# Substitutions at a nanobody interface with beta-lactamase

The nanobody covers a surface of beta-lactamase built from short helices and neighbouring loops. Isoleucine, methionine, proline and alanine make much of it nonpolar, while serines and charged side chains supply polar groups.

The target sequence, which may represent a single domain: MFKEGSPIAYDAPAELKKWPSLKGERQKDRGPPYMVYNGTLADCVRELMGKPIKGISLYDIMTKPQAAFDQTVLSPGDAAEIAMRKDFPKA

The starting nanobody: QLQLVESGGGLVQAGGSMRLSCAASGSILGDIMGWHRQAPGKQRELVAAIFGGITDYDDSVKGRFTISRDNTKNTVYLQMNSLKVEDTAVYYCAREHFSNGYVTIYWGQGTQVTVSS

Modelled complex:
């Protein structure tokens, strides 16, 4: 959950990773998630949110903590919240 | 504690309209919300999904059904128009919720939709 009103450092480094899956579910015991894209946080959010809804739950964004959030792993839900912010930079 | 409560089902004549509602506990802003249906003797199937402003529909309902949400009320809607007898099913609200590397799917109890000819 993001701290309300806190700025996000959209230029921070980030990676988009995909989990191994079986029947559409993450299979954590089949190894770590694979990097499929890297760039800025904004780039990774745009990349994730451009994917079809089917299968989108297999992805996470890896980044570093910031003032707005303590997590190093952002879920698709976190990405959707970021993408809906008024200050989110459009490509 | 995370509950989904469907409402709005019932009996309707073919060609009619019906609106289903699904009230969720807590914010649905970052969740994948959807409607599934299950007719007698058939497998549960996805009807419509909404996530991050994007919607997706099964081909059998495109142009007739519309999924929408109200993030301030944490409620998802399915507007069903031009209903057909083959739309008769129990309709289930589904919530795919993300929490620190976990993905959890929650289901409502279901609401019956019956379309009479």
């Amino acid at each position: 959950m993001f701290k309300e009103g806190s700025p996000i450092a959209y230029d921070a480094p980030a990676e988009l990773k995909k989990w191994p899956s079986l029947k559409g579910e993450r299979q954590k015991d089949r190894g770590p998630p694979y990097m499929v894209y890297n760039g800025t946080l904004a780039d990774c959010v745009r990349e994730l949110m451009g994917k079809p809804i089917k299968g989108i739950s297999l992805y996470d964004i890896m980044t570093k903590p910031q003032a707005a959030f303590d997590q190093t792993v952002l879920s698709p839900g976190d990405a959707a919240e970021i993408a809906m912010r008024k200050d989110f930079p459009k490509a | 504690q995370l509950q989904l409560v469907e409402s709005g089902g019932g009996l309707v004549q073919a060609g009619g309209s019906m609106r289903l509602s699904c009230a969720a506990s807590g914010s649905i802003l970052g969740d994948i919300m959807g409607w599934h249906r299950q007719a007698p003797g058939k497998q549960r199937e996805l009807v419509a999904a909404i996530f991050g402003g994007i919607t997706d529909y099964d081909d059998s309902v495109k142009g007739r059904f519309t999924i929408s949400r109200d993030n301030t009320k944490n409620t998802v809607y399915l507007q069903m128009n031009s209903l057909k007898v083959e739309d008769t099913a129990v309709y289930y609200c589904a919530r795919e919720h993300f929490s620190n590397g976990y993905v959890t799917i929650y289901w409502g109890q279901g609401t019956q939709v019956t379309v009479s000819s």

All structures and binding outcomes here are computed, and experiments might show otherwise. Residues are numbered sequentially along each chain, without an antibody numbering scheme. Each round modifies the best design so far, called the template.

## Round 1: F98→V + G101→R

F98→V + G101→R is predicted to impair binding severely. In CDR3, F98 lies against the target's S57, S75, P76 and G77, whereas valine reaches only S57 and P76. Arginine at 101 meets target W19 but lacks the glycine's backbone hydrogen bonds to target R26 and K28, although the backbone of binder N100 now bonds to R26. Either substitution could be responsible, and neither is kept.

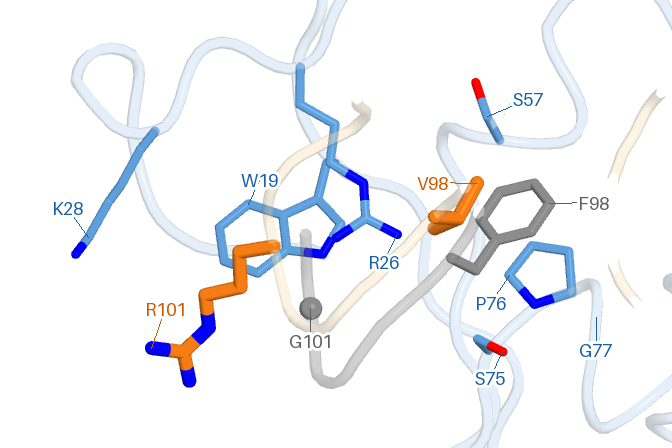
F98→V + G101→R, with old side chains in gray, new ones in orange and target residues, including W19, R26, S57 and P76, in blue. The close-ups each come from a single predicted structure, whose polar contacts are dashed; the description keeps to bonds found in a majority of the models.

## Round 2: I54→R + D56→E

Against the template, I54→R + D56→E is modelled as stronger. Arginine preserves the isoleucine's contact with target I53 and adds hydrogen bonds to the target backbone at M49 and K51. Where aspartate only grazes I53, the longer glutamate rests on target P52 and I53 and bonds to the backbone of I53 and K54. Better reach toward this loop may outweigh the lost contact between binder A49 and target I53. Both substitutions enter the template.

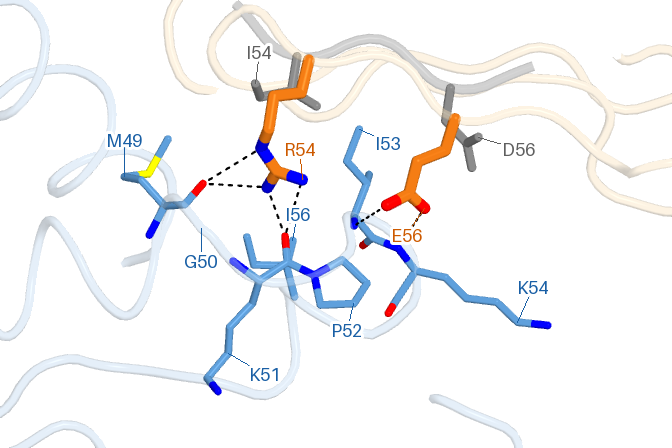
I54→R + D56→E beside target M49, K51, P52, I53 and K54.

## Round 3: I32→M + F98→S

Predicted affinity after I32→M + F98→S is greatly reduced. In CDR1, residue 32 shifts from target I56 to I53, while serine at 98 only skims the surface that phenylalanine covers. Binder E56 and G101 lose hydrogen bonds to target K54 and K28, respectively, and new contacts from binder L46, A49 and E96 do not compensate. Removing the ring plausibly contributes, but the pair is discarded without its effects being separated.

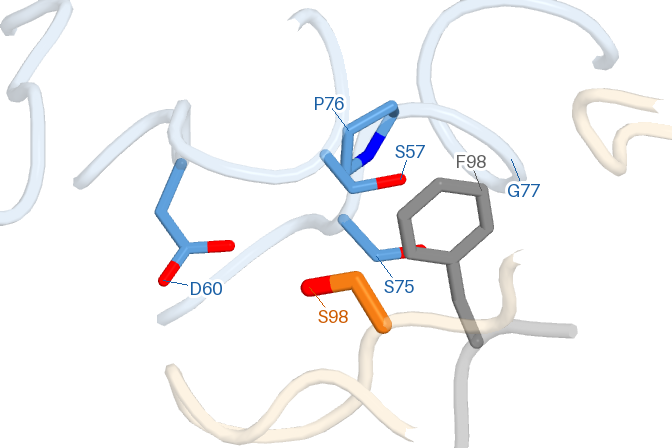
F98→S beside target S57, D60, S75, P76 and G77.

## Round 4: F98→H

F98→H brings a large predicted impairment. Histidine retains contact with target S57, S75 and P76 and forms hydrogen bonds to R26, D60 and the S57 backbone. It leaves target G77, however, and binder G101 loses its bond to target K28. Polar groups must shed water to bond at an interface, so these new bonds may be a poor exchange for a nonpolar ring. The template keeps F98.

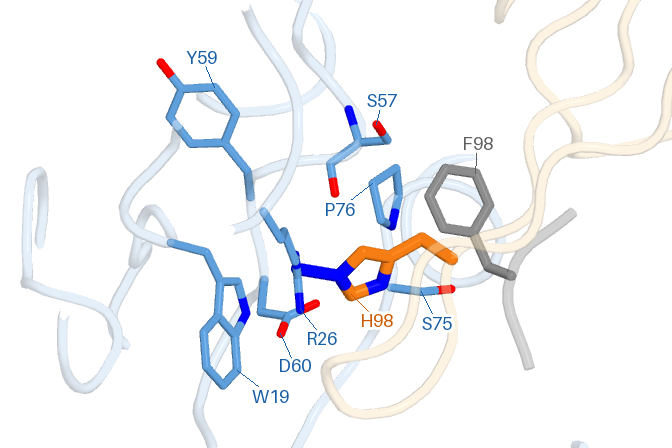
F98→H among target R26, S57, D60, S75 and P76.

## Round 5: I32→L

Compared with the template, I32→L is predicted to bind more weakly. Leucine, like methionine earlier, touches target I53 in place of I56. Because leucine and isoleucine share their size and nonpolar character, the result points to shape: branching close to the backbone may direct isoleucine toward I56. Binder I32 stays.

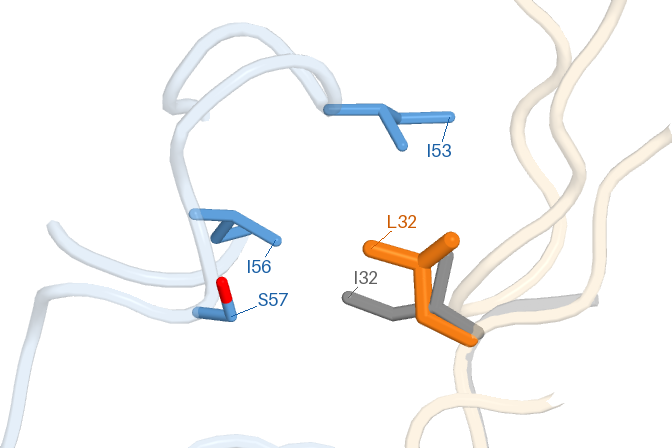
I32→L near target I53, I56 and S57.

## Round 6: G30→F

Computed affinity after G30→F is improved. Glycine in this CDR1 position scarcely reaches target G77 and A80, whereas phenylalanine lies along the helix across G77, A80, E81 and M84. The likely benefit is burial of surface that glycine leaves open. Elsewhere, binder L46 and A49 gain contact with target K54 and I53, respectively, and binder E56 loses its bond to the K54 backbone. F30 is carried forward.

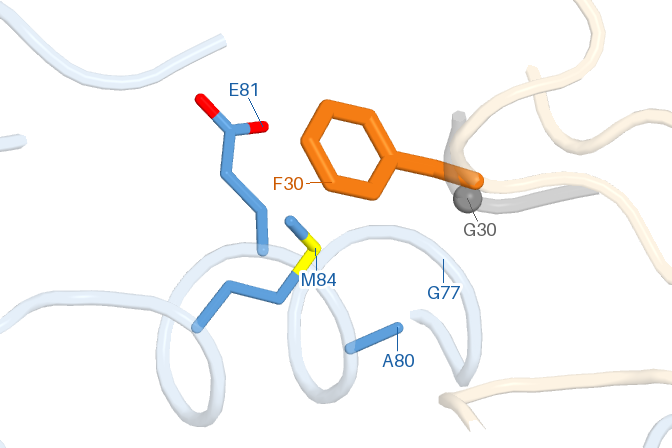
G30→F beside target G77, A80, E81 and M84.

## Round 7: F98→H

F98→H, now on the template containing F30, is a predicted impairment. Histidine again keeps target S57, S75 and P76 and loses G77, this time without forming hydrogen bonds. The penalty is less severe than in round 4, but its recurrence suggests that the smaller, more polar ring suits this patch less well. The template is unchanged.

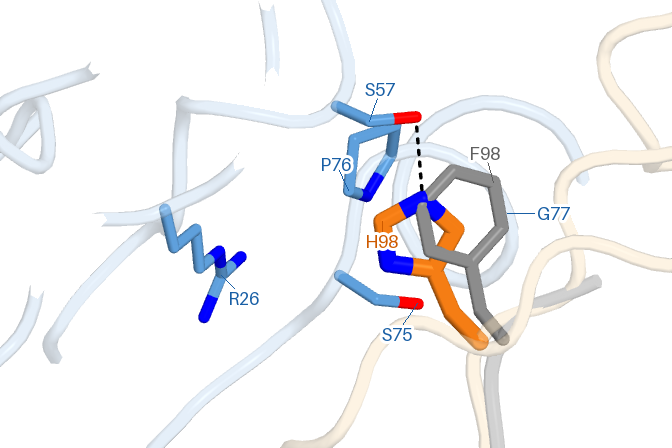
F98→H with target R26, S57, S75, P76 and G77.

## Round 8: F98→I

Relative to the template, F98→I is modelled as weaker. Isoleucine holds target S57 and P76 but gives up S75 and G77, and a new backbone hydrogen bond from binder N100 to target K28 does not make up the difference. Nonpolar character alone appears insufficient, presumably because a branched chain cannot span the same area as a flat ring. F98 remains.

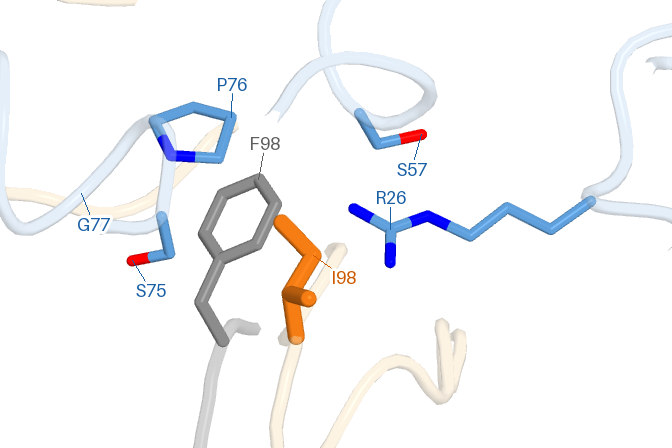
F98→I near target S57, S75, P76 and G77.

## Round 9: L29→E + R54→L

Expected affinity after L29→E + R54→L is about the same. Glutamate at 29 largely withdraws from target M84, and leucine at 54 keeps target I53 while losing the arginine's bonds to the target backbone. Binder E56 regains its bond to target K54 as binder L46 leaves that residue, and binder Y102 settles against target K28. The lost contacts may be minor or offset by these gains. Neither substitution is adopted.

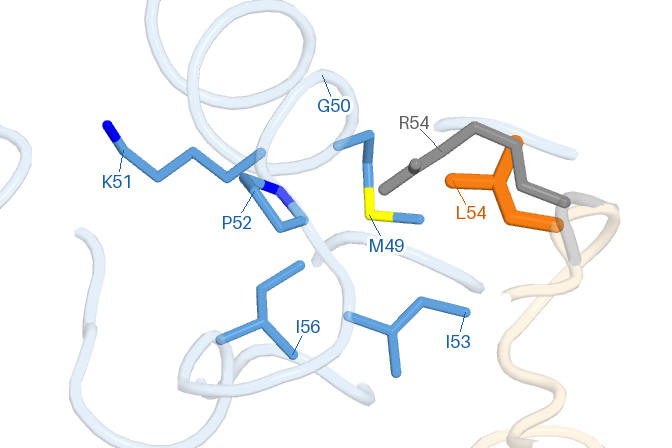
R54→L beside target M49, K51, P52 and I53.

## Round 10: Y102→D

Y102→D is a predicted improvement in binding. The template's CDR3 tyrosine only brushes target K28, whereas aspartate forms a salt bridge with it. As no other contact changes, pairing a negative charge with this lysine is the most direct explanation. D102 joins the template.

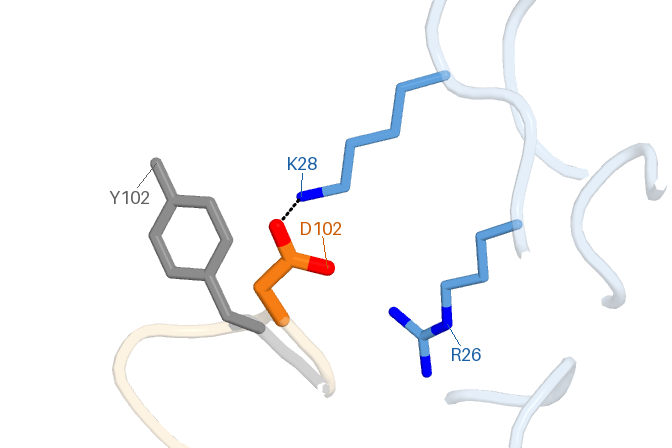
Y102→D with target R26 and K28.

## Round 11: G101→E

Set against the template, G101→E is computed to be roughly equivalent. Glycine by now makes only marginal contact with target R26 and K28. Glutamate reaches target W19 and V73, and its backbone bonds to R26. The added contacts bring no evident benefit, for reasons the structure leaves unclear, and G101 is retained.

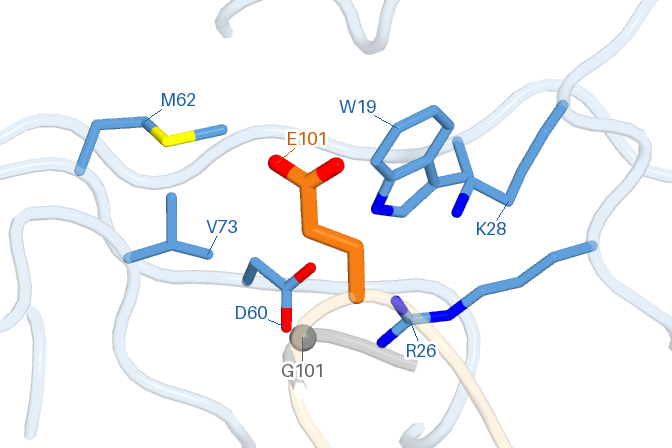
G101→E among target W19, R26, K28 and V73.

## Round 12: R54→S

Predicted affinity after R54→S is essentially unchanged. Serine loses the bonds to the backbone of target M49 and K51 and most of the contact with I53, while binder E56 again recovers its bond to target K54. Together with round 9, this suggests that position 54 is permissive. D56→E may therefore matter more in round 2, although it is never tested alone. The template keeps R54.

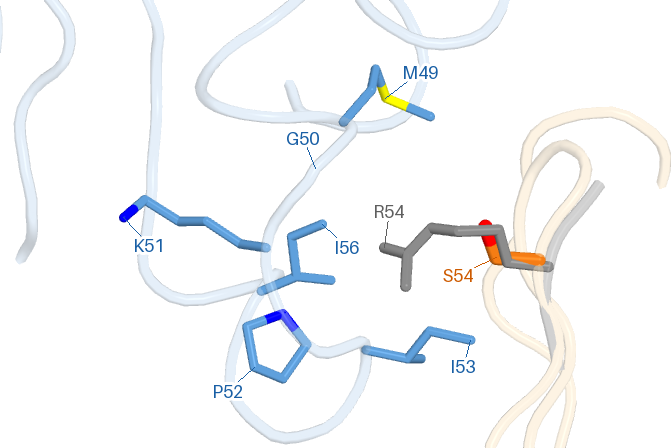
R54→S near target M49, K51 and I53.

## Round 13: F30→H + F98→L

F30→H + F98→L is expected to impair binding greatly. Histidine at 30 retains only E81 on the target helix, and leucine at 98 retains only target S57 and P76, as valine and isoleucine do. The backbone of binder G101 gains a bond to target R26, but reduced coverage at both aromatic positions probably dominates. The shares of the loss are unknown, and the pair is dropped.

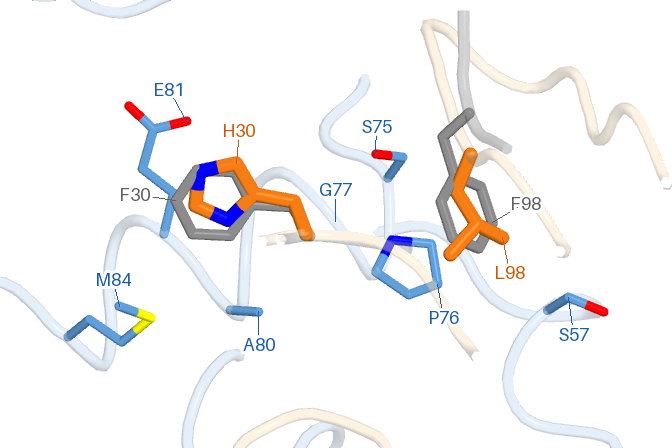
F30→H + F98→L with target S57, P76, G77, A80, E81 and M84.

## Round 14: G101→F + I105→R

G101→F + I105→R is modelled as about level with the template. Phenylalanine at 101 trades the glycine's slight contacts for target V73, while arginine at 105 gives up the isoleucine's contact with target E25 and merely grazes G24. Both effects may be small, or they may cancel. The template stands.

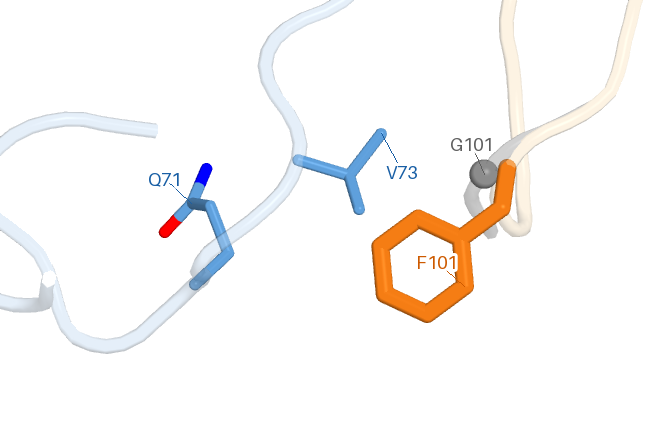
G101→F beside target Q71 and V73.

## Round 15: F98→R

Modelled affinity after F98→R is sharply reduced. Arginine forms a salt bridge with target D60 and bonds to the backbone of S57 and Y59, but it abandons P76 and G77 and brings its positive charge close to target R26. That residue loses contact with binder V103, though it gains a salt bridge with binder D102 and a bond to the G101 backbone. As in round 4, polar gains seem unable to replace the phenylalanine's fit, and charge repulsion may add to the cost. F98 is kept.

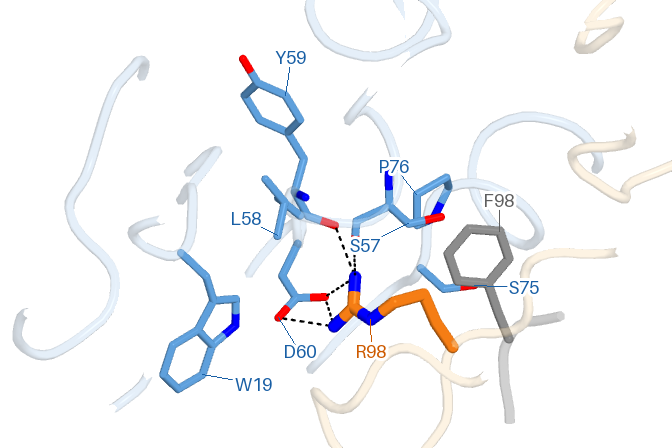
F98→R among target S57, Y59, D60, S75 and P76.

## Round 16: F30→G + G52→Y

F30→G + G52→Y produces a large predicted impairment. Restoring glycine at 30 leaves only a faint contact with target G77. Tyrosine at 52 in CDR2, replacing a glycine that hardly meets target M49, reaches A80 and M84 but not G77 or E81. It apparently cannot stand in for F30 and may carry a cost of its own. Neither substitution is retained.

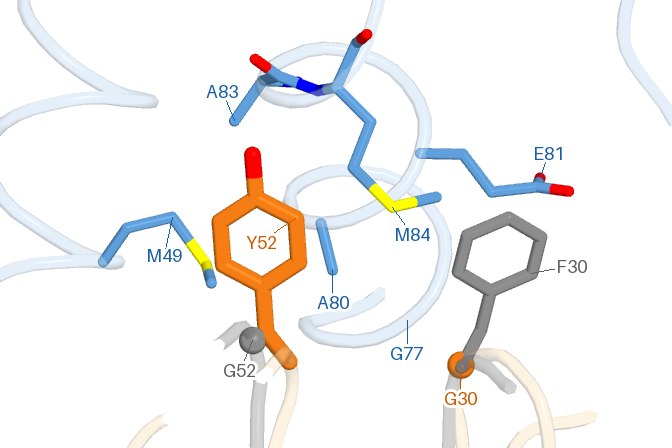
F30→G + G52→Y with target M49, G77, A80, E81 and M84.

## The final design: G30→F + I54→R + D56→E + Y102→D

The best design is the template established in round 10, which is predicted to bind far better than the starting nanobody.

Its sequence: QLQLVESGGGLVQAGGSMRLSCAASGSILFDIMGWHRQAPGKQRELVAAIFGGRTEYDDSVKGRFTISRDNTKNTVYLQMNSLKVEDTAVYYCAREHFSNGDVTIYWGQGTQVTVSS

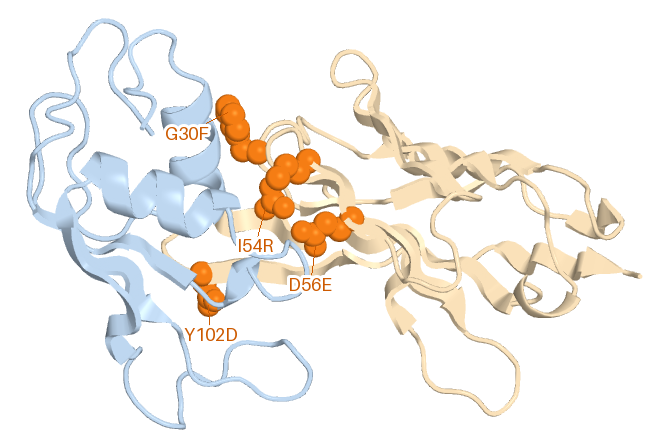
The whole final complex, with the target in pale blue, the binder in pale orange and the side chains that differ from the start as orange spheres.

## What the target asks of a binder

The predictions favor phenylalanine at binder positions 98 and 30. F98 spans target S57 and S75 to G77, and every replacement tried loses G77 and belongs to a design with weaker predicted binding. F30 continues this coverage along the target helix to M84. Nearby, isoleucine is preferred at binder position 32, against target I56. Binder F51 covers target M49, I53, I56, P76 and A80, although its importance is untested.

Around these nonpolar contacts, the predictions favor aspartate at binder position 102, opposite target K28, and the binder pair R54 and E56 along the target backbone from M49 to I53. Position 54 appears to accept smaller, uncharged residues, and position 101 accepts larger ones. Positions 29 and 105 may also be tolerant, but the evidence comes only from paired substitutions.

The predictions argue against shrinking the aromatic side chains at 30 and 98, altering the branching at 32, or placing polar or positively charged residues at 98, even when they offer new hydrogen bonds or a salt bridge.